# An antibody Fv against the Phe-bearing loop of elongation factor 1-beta

A phenylalanine on a loop, just past a strand carrying both acidic and basic side chains, marks this site on elongation factor 1-beta from Halobacteria. The structures and binding effects described here all came from computation, not experiment.

Target sequence: MAITDTDTEQTTTTVTAVLAVRIPDSAGDDLATDAECRLGRIEGVRAVTIDGLRDLEPRFTATLVTVAVTIESGAAVEDLREGLSDAVCVDTVDRLVANG

Starting Fv: VH: QVQLQQSDAELVKPGASVKISCKASGYTFTNIFIHWAKQKPEQGLEWIGYILPSYNLIKYNEKFKGKATLTADKSSSTAYMQLNSLTSEDSAVYFCKRHHSAHWGQGTTLTVSS VL: DIQMTQSPASLSVSVGETVTITCRASENIGDELAWYQQKQGKSPQLLVYAASNLEDGVPSRFSGSGSGTQYSLKINSLQSEDFGSYYCQHLSVELATFGGGTRLEIK

Predicted complex (target, then binder):
């Protein structure tokens, strides 16, 4: 019998955060959508909702897109924090808070 | 080809306002930052600010807050800079530039003279 | 407030020489720095972006280097068409600023 009540699809941590995401190639009017897509590829992220666009800043090799997000993850909060902080596309992780 | 065509030279009196235009062509205007810079005769470049037209997102050098106002008209692919309360210290060449590709407008000479 | 200190203010050199122009930032700017050349009466032209990336069409005798607060533009084997003014520009989270410029004259 495979007994685990912590199956990642059944165990979900929901967090909110403010993330600065690097977008190397800017195209069209969908920078927030591009950020959402890139964030969704990060290990441990099951779903990303963009709650708001906070800032857009030019960089010589990218546009830095700062978004408020809600993330659903099967990972523990500290593992998610580390995964977000280590992701190449994520410049900063701020105000990461688990929602109860 | 990417081109930034600026409006013609202006001769204005102190206290007036002027609006300098920067018409972009050869690329999709809306999602590329446009920067503005000032250059006095025989002097270096000063950054004024930038605008991202699709979001109307604007940042200013603190020195130019209140002096410069940046806007953009997406339908005409044109960025604008208005300079207010002009003095002789505002006499300069003003440039727009497209971010990343470093395409620059040709410059607009402003002369403020009584 | 990030201040950019560019040096030297001017140079007089001969064709074939190697020159180095430096730009120092008052705080770490994370390689968000570009170098421009400006000929008299013309708009500036990009040479190097993101500290070390050579813009397409720029001769390989130009190179950018540095990190943190110290950046350099190097011109190997100077050519007569290289005279003019050179500027660094940084772009940070809240500010973009130009260096004071370097006028390069051919001896």
């Amino acid at each position: 019998m495979a007994i685990t009540d912590t199956d990642t699809e059944q165990t979900t941590t929901t967090v909110t955060a403010v993330l600065a995401v690097r977008i190397p190639d800017s195209a069209g009017d969908d920078l927030a959508t591009d950020a959402e897509c890139r964030l969704g590829r990060i290990e441990g992220v099951r779903a990303v909702t963009i709650d708001g666009l906070r800032d857009l800043e030019p960089r010589f090799t990218a546009t830095l897109v700062t978004v408020a997000v809600t993330i659903e993850s099967g990972a523990a909060v500290e593992d998610l924090r580390e995964g977000l902080s280590d992701a190449v596309c994520v410049d900063t992780v701020d105000r990461l808070v688990a929602n109860g | 080809q990417v081109q930034l065509q600026q409006s013609d030279a202006e001769l204005v009196k102190p206290g007036a306002s002027v609006k300098i235009s920067c018409k972009a062509s050869g690329y999709t205007f809306t999602n590329i930052f446009i920067h503005w810079a000032k250059q006095k005769p025989e002097q270096g470049l000063e950054w004024i600010g930038y605008i991202l037209p699709s979001y109307n997102l604007i940042k200013y050098n603190e020195k130019f807050k209140g002096k410069a106002t940046l806007t953009a008209d997406k339908s005409s692919s044109t960025a604008y800079m208005q300079l207010n309360s002009l003095t002789s210290e505002d006499s300069a060449v003003y440039f727009c530039k497209r971010h990343h590709s470093a395409h620059w407008g040709q410059g607009t000479t402003l002369t403020v003279s009584s | 407030d990030i201040q950019m200190t560019q040096s030297p203010a001017s140079l007089s050199v001969s064709v074939g020489e190697t020159v180095t122009i430096t730009c120092r930032a008052s705080e770490n700017i994370g390689d968000e720095l570009a170098w421009y050349q400006q000929k008299q009466g013309k708009s500036p032209q990009l040479l190097v972006y993101a500290a070390s990336n050579l813009e397409d069409g720029v001769p390989s005798r130009f190179s950018g280097s540095g990190s943190g607060t110290q950046y350099s533009l190097k011109i190997n084997s100077l050519q007569s068409e290289d005279f003019g003014s050179y500027y660094c520009q940084h772009l940070s989270v809240e500010l973009a600023t130009f260096g004071g410029g370097t006028r390069l004259e051919i001896k």

Binder residues are labelled HC (heavy chain) or LC (light chain) and numbered sequentially along each chain; unlabelled residues are the target's. Each variant was built on and compared with the parent sequence, the best design up to that point.

## Around Pro58 and Phe60

HC Phe33→Leu with LC Ala34→Leu yielded a looser predicted binder. HC Phe33 had rested against Leu56, Glu57 and Pro58, and LC Ala34 against Phe60. The variant could not be placed reliably, so lost ring surface and crowding near Phe60 were only possible explanations.

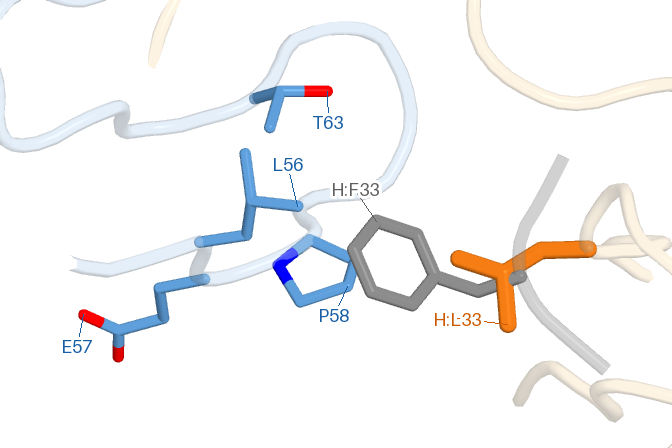
HC Phe33→Leu beside Leu56, Glu57 and Pro58, with the old side chain gray, the new one orange and target residues blue. Here and below, any dashes link polar atoms that lie close in one sampled model; the text follows the consensus of the predictions, so the two can differ.

Upon HC His100→Asp and LC Gln89→Val, the complex was predicted to form much less readily. HC His100 had lain against Phe60 and hydrogen-bonded to its backbone, while LC Gln89 only grazed it. No dependable structure emerged, though a carboxylate would plausibly be a poor neighbor for that ring.

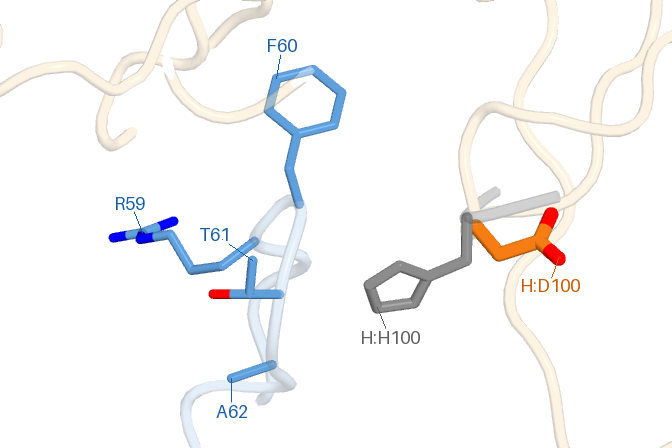
HC His100→Asp near Arg59, Phe60 and Thr61, with the variant laid onto the parent's pose.

Relative to the parent sequence, HC His100→Trp with LC Glu32→Arg lowered predicted affinity. LC Glu32 had formed a salt bridge with Arg22, contacted Arg59 and Phe60, and hydrogen-bonded to the Phe60 backbone. The new binding mode was uncertain, but a positive charge beside those arginines may have been repelled.

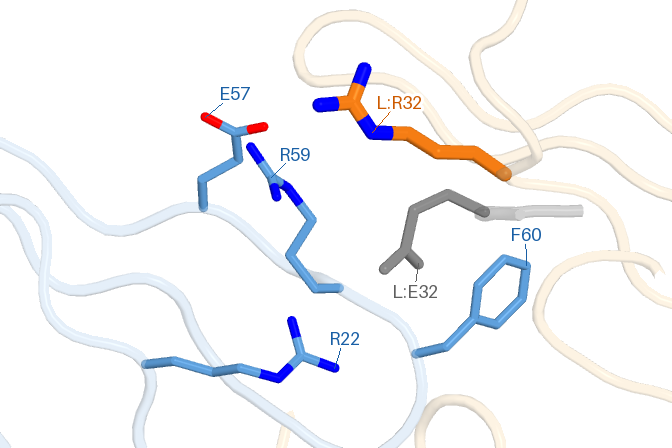
LC Glu32→Arg among Arg22, Glu57, Arg59 and Phe60.

## Along the strand from Asp55 to Arg59

LC Ser52→Asp with LC Val93→His gave a tighter predicted binder, and both were carried forward. LC position 52 made no lasting contact either way, and LC His93 only brushed Glu57 and Arg59, where the valine had leaned on Glu57. Elsewhere, HC His100 reached Asp25, while LC Glu94 came near the like charges of Asp55 and Glu57. These contacts did not clearly explain the gain.

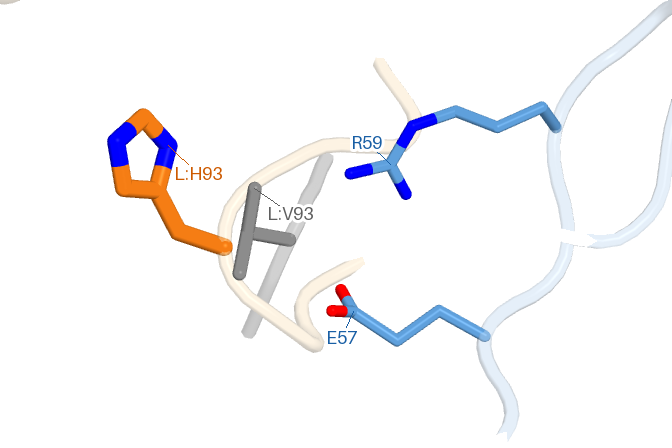
LC Val93→His next to Glu57 and Arg59.

With HC Phe33→Tyr and LC Leu33→Ile, the modelled complex formed far less readily. HC Tyr33 hydrogen-bonded to the Leu56 backbone and touched Glu57, Pro58 and Thr63, but gave up the phenylalanine's packing against Leu56. LC position 33 remained marginal to Phe60. Despite a new salt bridge from HC Arg98 to Asp25, HC His100 lost Asp25 and LC Tyr49 lost Phe60, suggesting that fitting the hydroxyl may have shifted the interface.

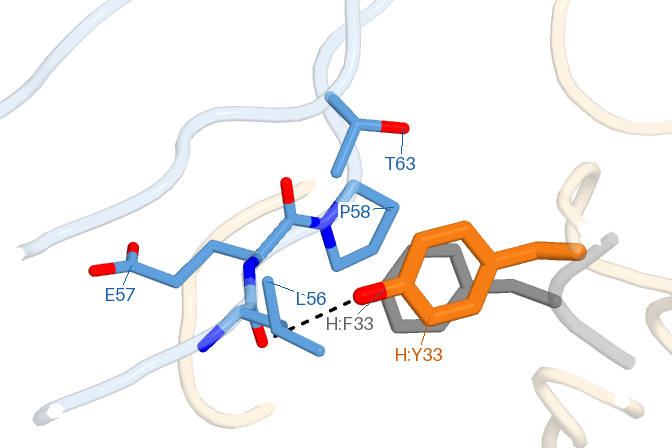
HC Phe33→Tyr against Leu56, Glu57, Pro58 and Thr63.

Against the same parent, HC Phe33→Leu with HC Leu52→Asn sharply lowered predicted affinity. Both original side chains had covered Leu56. The variant's placement was unresolved, but a smaller side chain and a polar amide probably offered that leucine too little nonpolar surface.

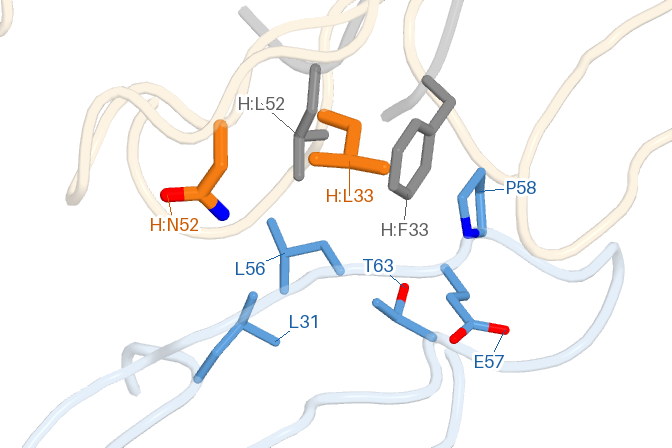
HC Phe33→Leu and HC Leu52→Asn near Leu31, Leu56 and Pro58.

HC His99→Tyr with LC Glu94→Gly yielded a tighter binder in the prediction and became the parent sequence. HC His99 had contacted Pro58 and hydrogen-bonded to the Arg59 backbone; the tyrosine merely skimmed Pro58, though later models placed it against Phe60. LC Gly94 kept the backbone hydrogen bond to Glu57 while removing a negative charge near Asp55 and Glu57. Relief of that repulsion was a plausible cause, although neither mutation was tested alone.

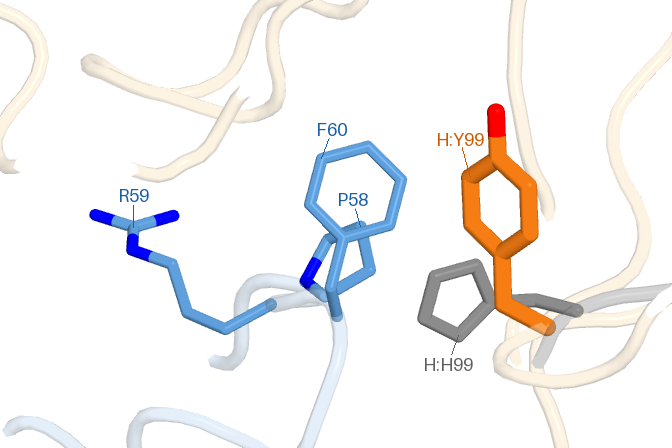
HC His99→Tyr beside Pro58, Arg59 and Phe60.

Upon HC His100→Trp, LC Glu32→Arg and LC Gly94→Asp, the complex was expected to form much less readily. No trustworthy model resulted. The mutations enlarged the side chain touching Phe60 and Thr61, reversed the charge paired with Arg22, and returned an acid to the neighborhood of Glu57, any of which could have hurt.

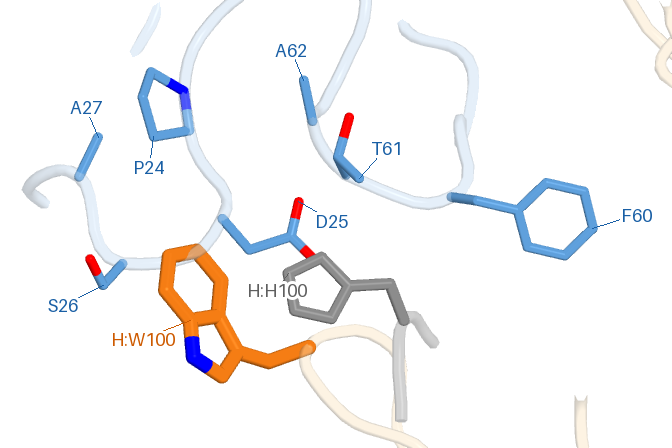
HC His100→Trp near Asp25, Phe60 and Thr61, with the variant superimposed on the parent's pose.

## The Leu31 and Leu56 patch

With the parent sequence as baseline, HC Leu52→Phe, HC Leu57→Lys and HC Ser101→Leu raised predicted affinity, and all three were kept. HC Phe52 spanned Leu31 and Leu56, where the leucine had reached only Leu56. HC Lys57 still lay along Leu56 and took over the Asp55 salt bridge from HC Lys59, while HC position 101 stayed clear of the target. Lysine's hydrocarbon stem and charged tip seemed suited to a leucine beside an aspartate, and the gain came despite LC Leu91 losing a backbone hydrogen bond to Arg59.

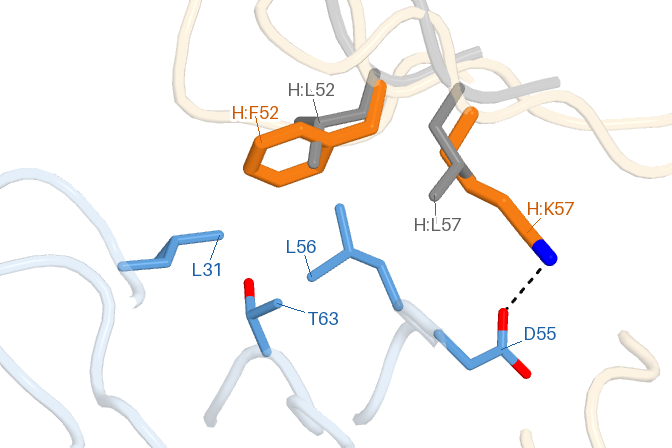
HC Leu52→Phe and HC Leu57→Lys around Leu31, Asp55 and Leu56.

HC Phe33→Leu with HC Phe52→Leu produced a much looser predicted binder. HC Leu52 still touched Leu31 and Leu56, but HC Leu33 retained only Pro58, losing Leu56, Glu57 and Thr63. HC Tyr55 also lost Leu56 and its hydrogen bond to the Leu31 backbone, which suggested that these rings supported one another.

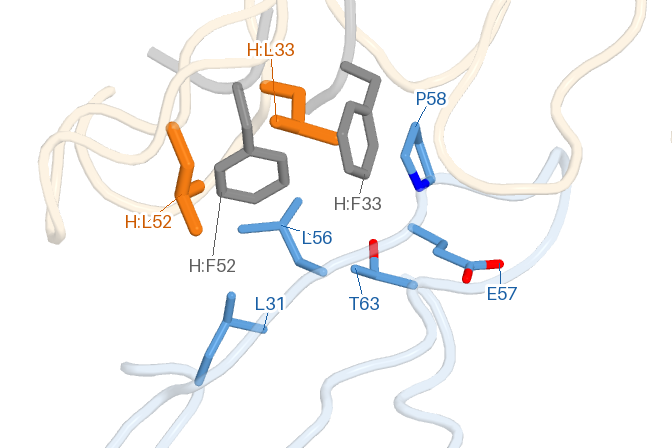
HC Phe33→Leu and HC Phe52→Leu facing Leu31, Leu56, Glu57 and Pro58.

After HC Phe33→Tyr and HC Tyr55→Glu, the computed complex formed far less readily. HC Phe33 had stretched from Leu56 to Thr63, and HC Tyr55 had covered Leu31, Leu53 and Leu56. The new arrangement was unclear, but a short, charged glutamate seemed ill suited to a bed of leucines.

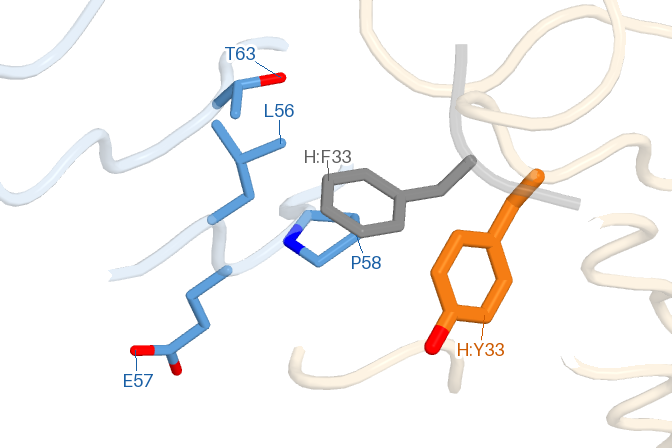
HC Phe33→Tyr near Leu56, Glu57, Pro58 and Thr63.

## Arg22, Phe60 and their neighbors

Compared with the parent, LC Glu32→Asp with LC Tyr49→Trp greatly lowered predicted affinity. LC Asp32 paired with Arg59 instead of Arg22 and lost the glutamate's packing and hydrogen bond at Phe60. LC Trp49 kept Thr61 but lost Phe60, as did HC Tyr99. Keeping the charge was apparently not enough, perhaps because aspartate is a methylene shorter.

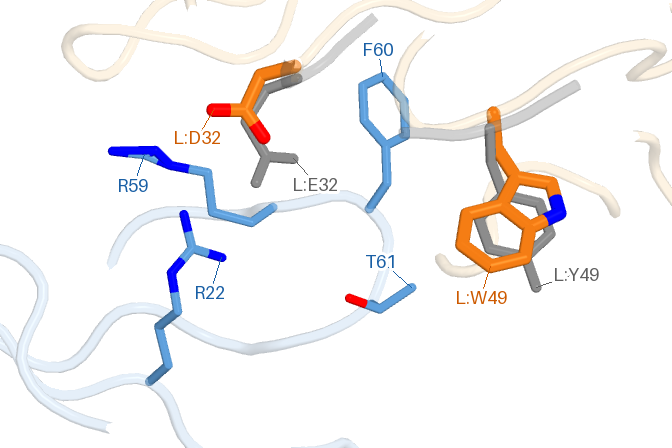
LC Glu32→Asp and LC Tyr49→Trp around Arg22, Arg59, Phe60 and Thr61.

HC Tyr99→Phe, LC Glu32→Ala and LC Leu91→Asn together yielded a far looser modelled binder. HC Phe99 still met Phe60, but LC Ala32 lost the Arg22 salt bridge and scarcely reached Phe60. LC Asn91 only grazed Pro58, where leucine had lain across Pro58, Arg59 and Phe60. The contacts thus pointed mainly to the LC mutations.

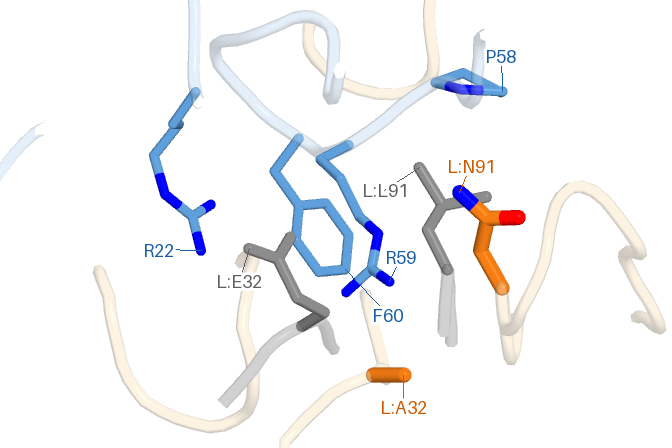
LC Glu32→Ala and LC Leu91→Asn near Arg22, Pro58, Arg59 and Phe60.

Upon HC Phe33→Tyr, HC Tyr50→Glu and LC Leu33→Val, the predicted complex formed much less readily. Both HC rings had flanked Pro58, whereas LC Leu33 hardly touched Phe60. Without a reliable structure, added polarity around the proline was only a likely culprit.

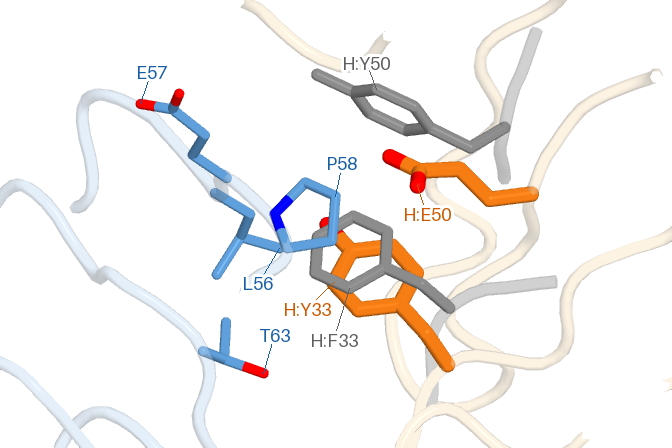
HC Phe33→Tyr and HC Tyr50→Glu near Leu56, Glu57 and Pro58.

Taking the parent as baseline, LC Glu32→Ser with LC Ser92→Asn strongly reduced expected affinity. LC position 92 was peripheral to Arg59 before and after. LC Ser32 lost the salt bridge and hydrogen bond and only brushed Arg59 and Phe60, again suggesting a need for both reach and negative charge. HC Tyr55 also lost its hydrogen bond to Leu31.

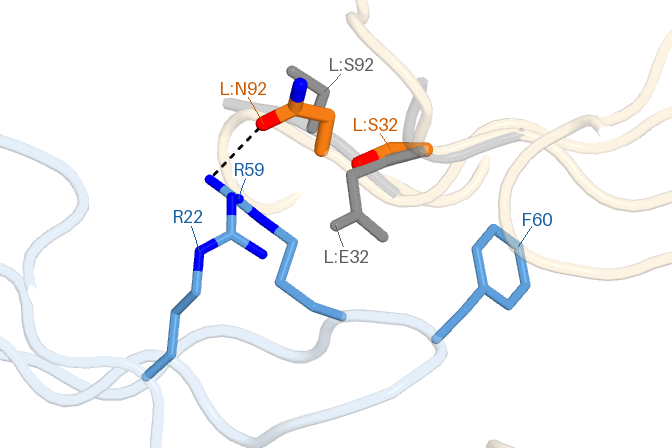
LC Glu32→Ser and LC Ser92→Asn beside Arg22, Arg59 and Phe60.

## The heavy-chain loops, from Asp25 to Asp55

HC Tyr55→Ile with HC His100→Phe gave a looser predicted binder. HC Ile55 kept Leu56 but lost Leu31, Leu53 and the backbone hydrogen bond. HC Phe100 extended its packing from Phe60 and Thr61 to Ala62 and Thr63, but gave up the histidine's hydrogen bond to Asp25. The extra nonpolar contact apparently did not repay those losses.

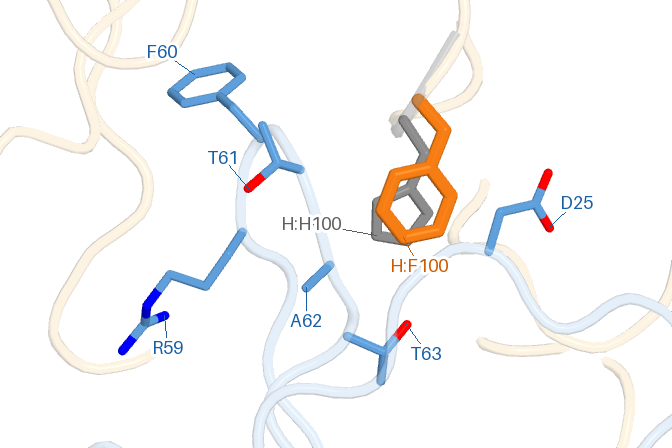
HC His100→Phe near Asp25, Phe60, Thr61, Ala62 and Thr63.

With HC Tyr50→Gly, HC Arg98→Lys and LC Ser92→Asn, the complex was computed to form far less readily. The variant had no well-defined placement. Of the replaced residues, only HC Tyr50 had made substantial contact, so uncovering Pro58 was the simplest inference.

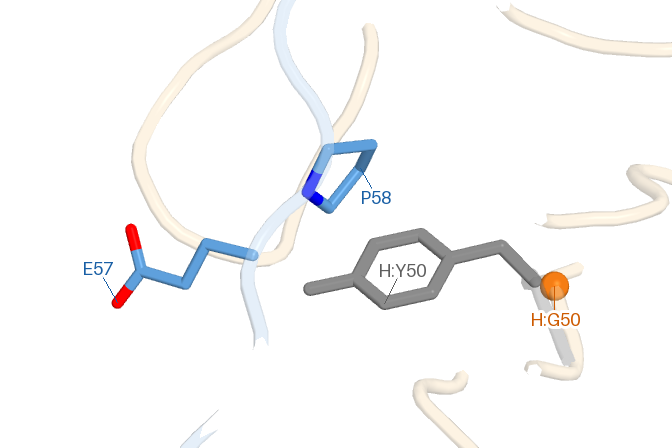
HC Tyr50→Gly next to Glu57 and Pro58.

Against the parent sequence, HC Ile32→Leu with HC Lys57→Arg left predicted affinity about at baseline, and neither was adopted. HC Leu32 made a new, faint contact with Asp25. HC Arg57 preserved the Asp55 salt bridge and Leu56 packing and added a hydrogen bond to the Leu56 backbone, suggesting that either long, basic side chain could serve.

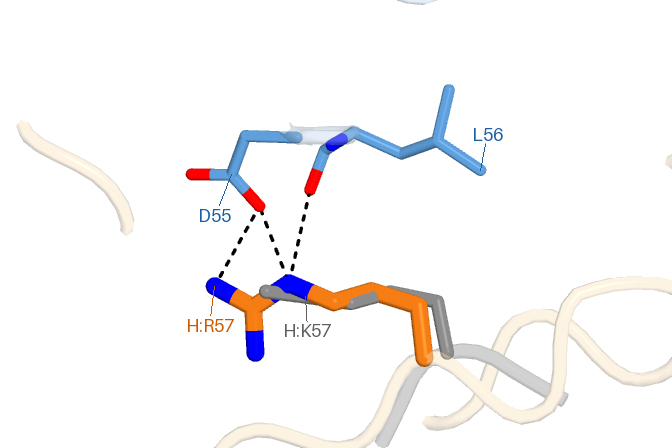
HC Lys57→Arg beside Asp55 and Leu56.

## The whole interface

The best design carried HC Leu52→Phe, Leu57→Lys, His99→Tyr and Ser101→Leu, with LC Ser52→Asp, Val93→His and Glu94→Gly. It was predicted to bind far better than the starting Fv, with moderate confidence in the modelled interface.

Final Fv: VH: QVQLQQSDAELVKPGASVKISCKASGYTFTNIFIHWAKQKPEQGLEWIGYIFPSYNKIKYNEKFKGKATLTADKSSSTAYMQLNSLTSEDSAVYFCKRYHLAHWGQGTTLTVSS VL: DIQMTQSPASLSVSVGETVTITCRASENIGDELAWYQQKQGKSPQLLVYAADNLEDGVPSRFSGSGSGTQYSLKINSLQSEDFGSYYCQHLSHGLATFGGGTRLEIK

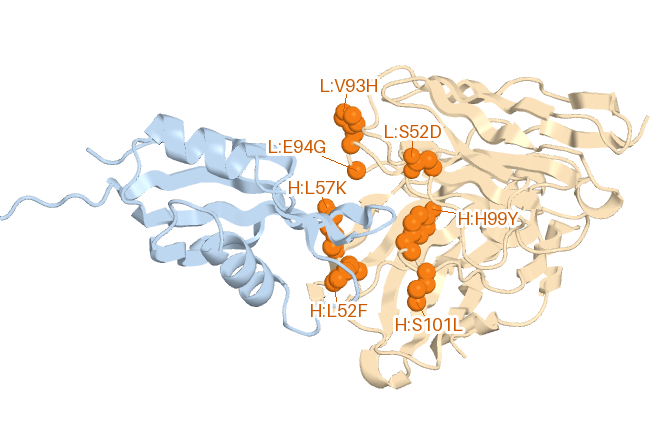
The whole final complex, with the target pale blue, the binder pale orange and side chains that differ from the start as orange spheres.

Mutations always came in groups, so preferences at single positions remained inferences. The predictions favored aromatic cover for Leu31, Leu56 and Pro58, supplied by HC Phe33, Tyr50, Phe52 and Tyr55. They favored surrounding Phe60 with HC Tyr99 and His100 and LC Ala34, Tyr49 and Leu91, with the histidine also able to hydrogen-bond to Asp25. The preferred charges complemented the target's: a full-length glutamate at LC position 32 for Arg22, a long basic side chain at HC position 57 for Asp55, and glycine rather than an acid at LC position 94 near Glu57.

The predictions argued against leucine or tyrosine at HC position 33, shortening or reversing LC Glu32, replacing HC His100 with an acid or a larger ring, and putting small or charged side chains in place of the rings over the leucines and proline.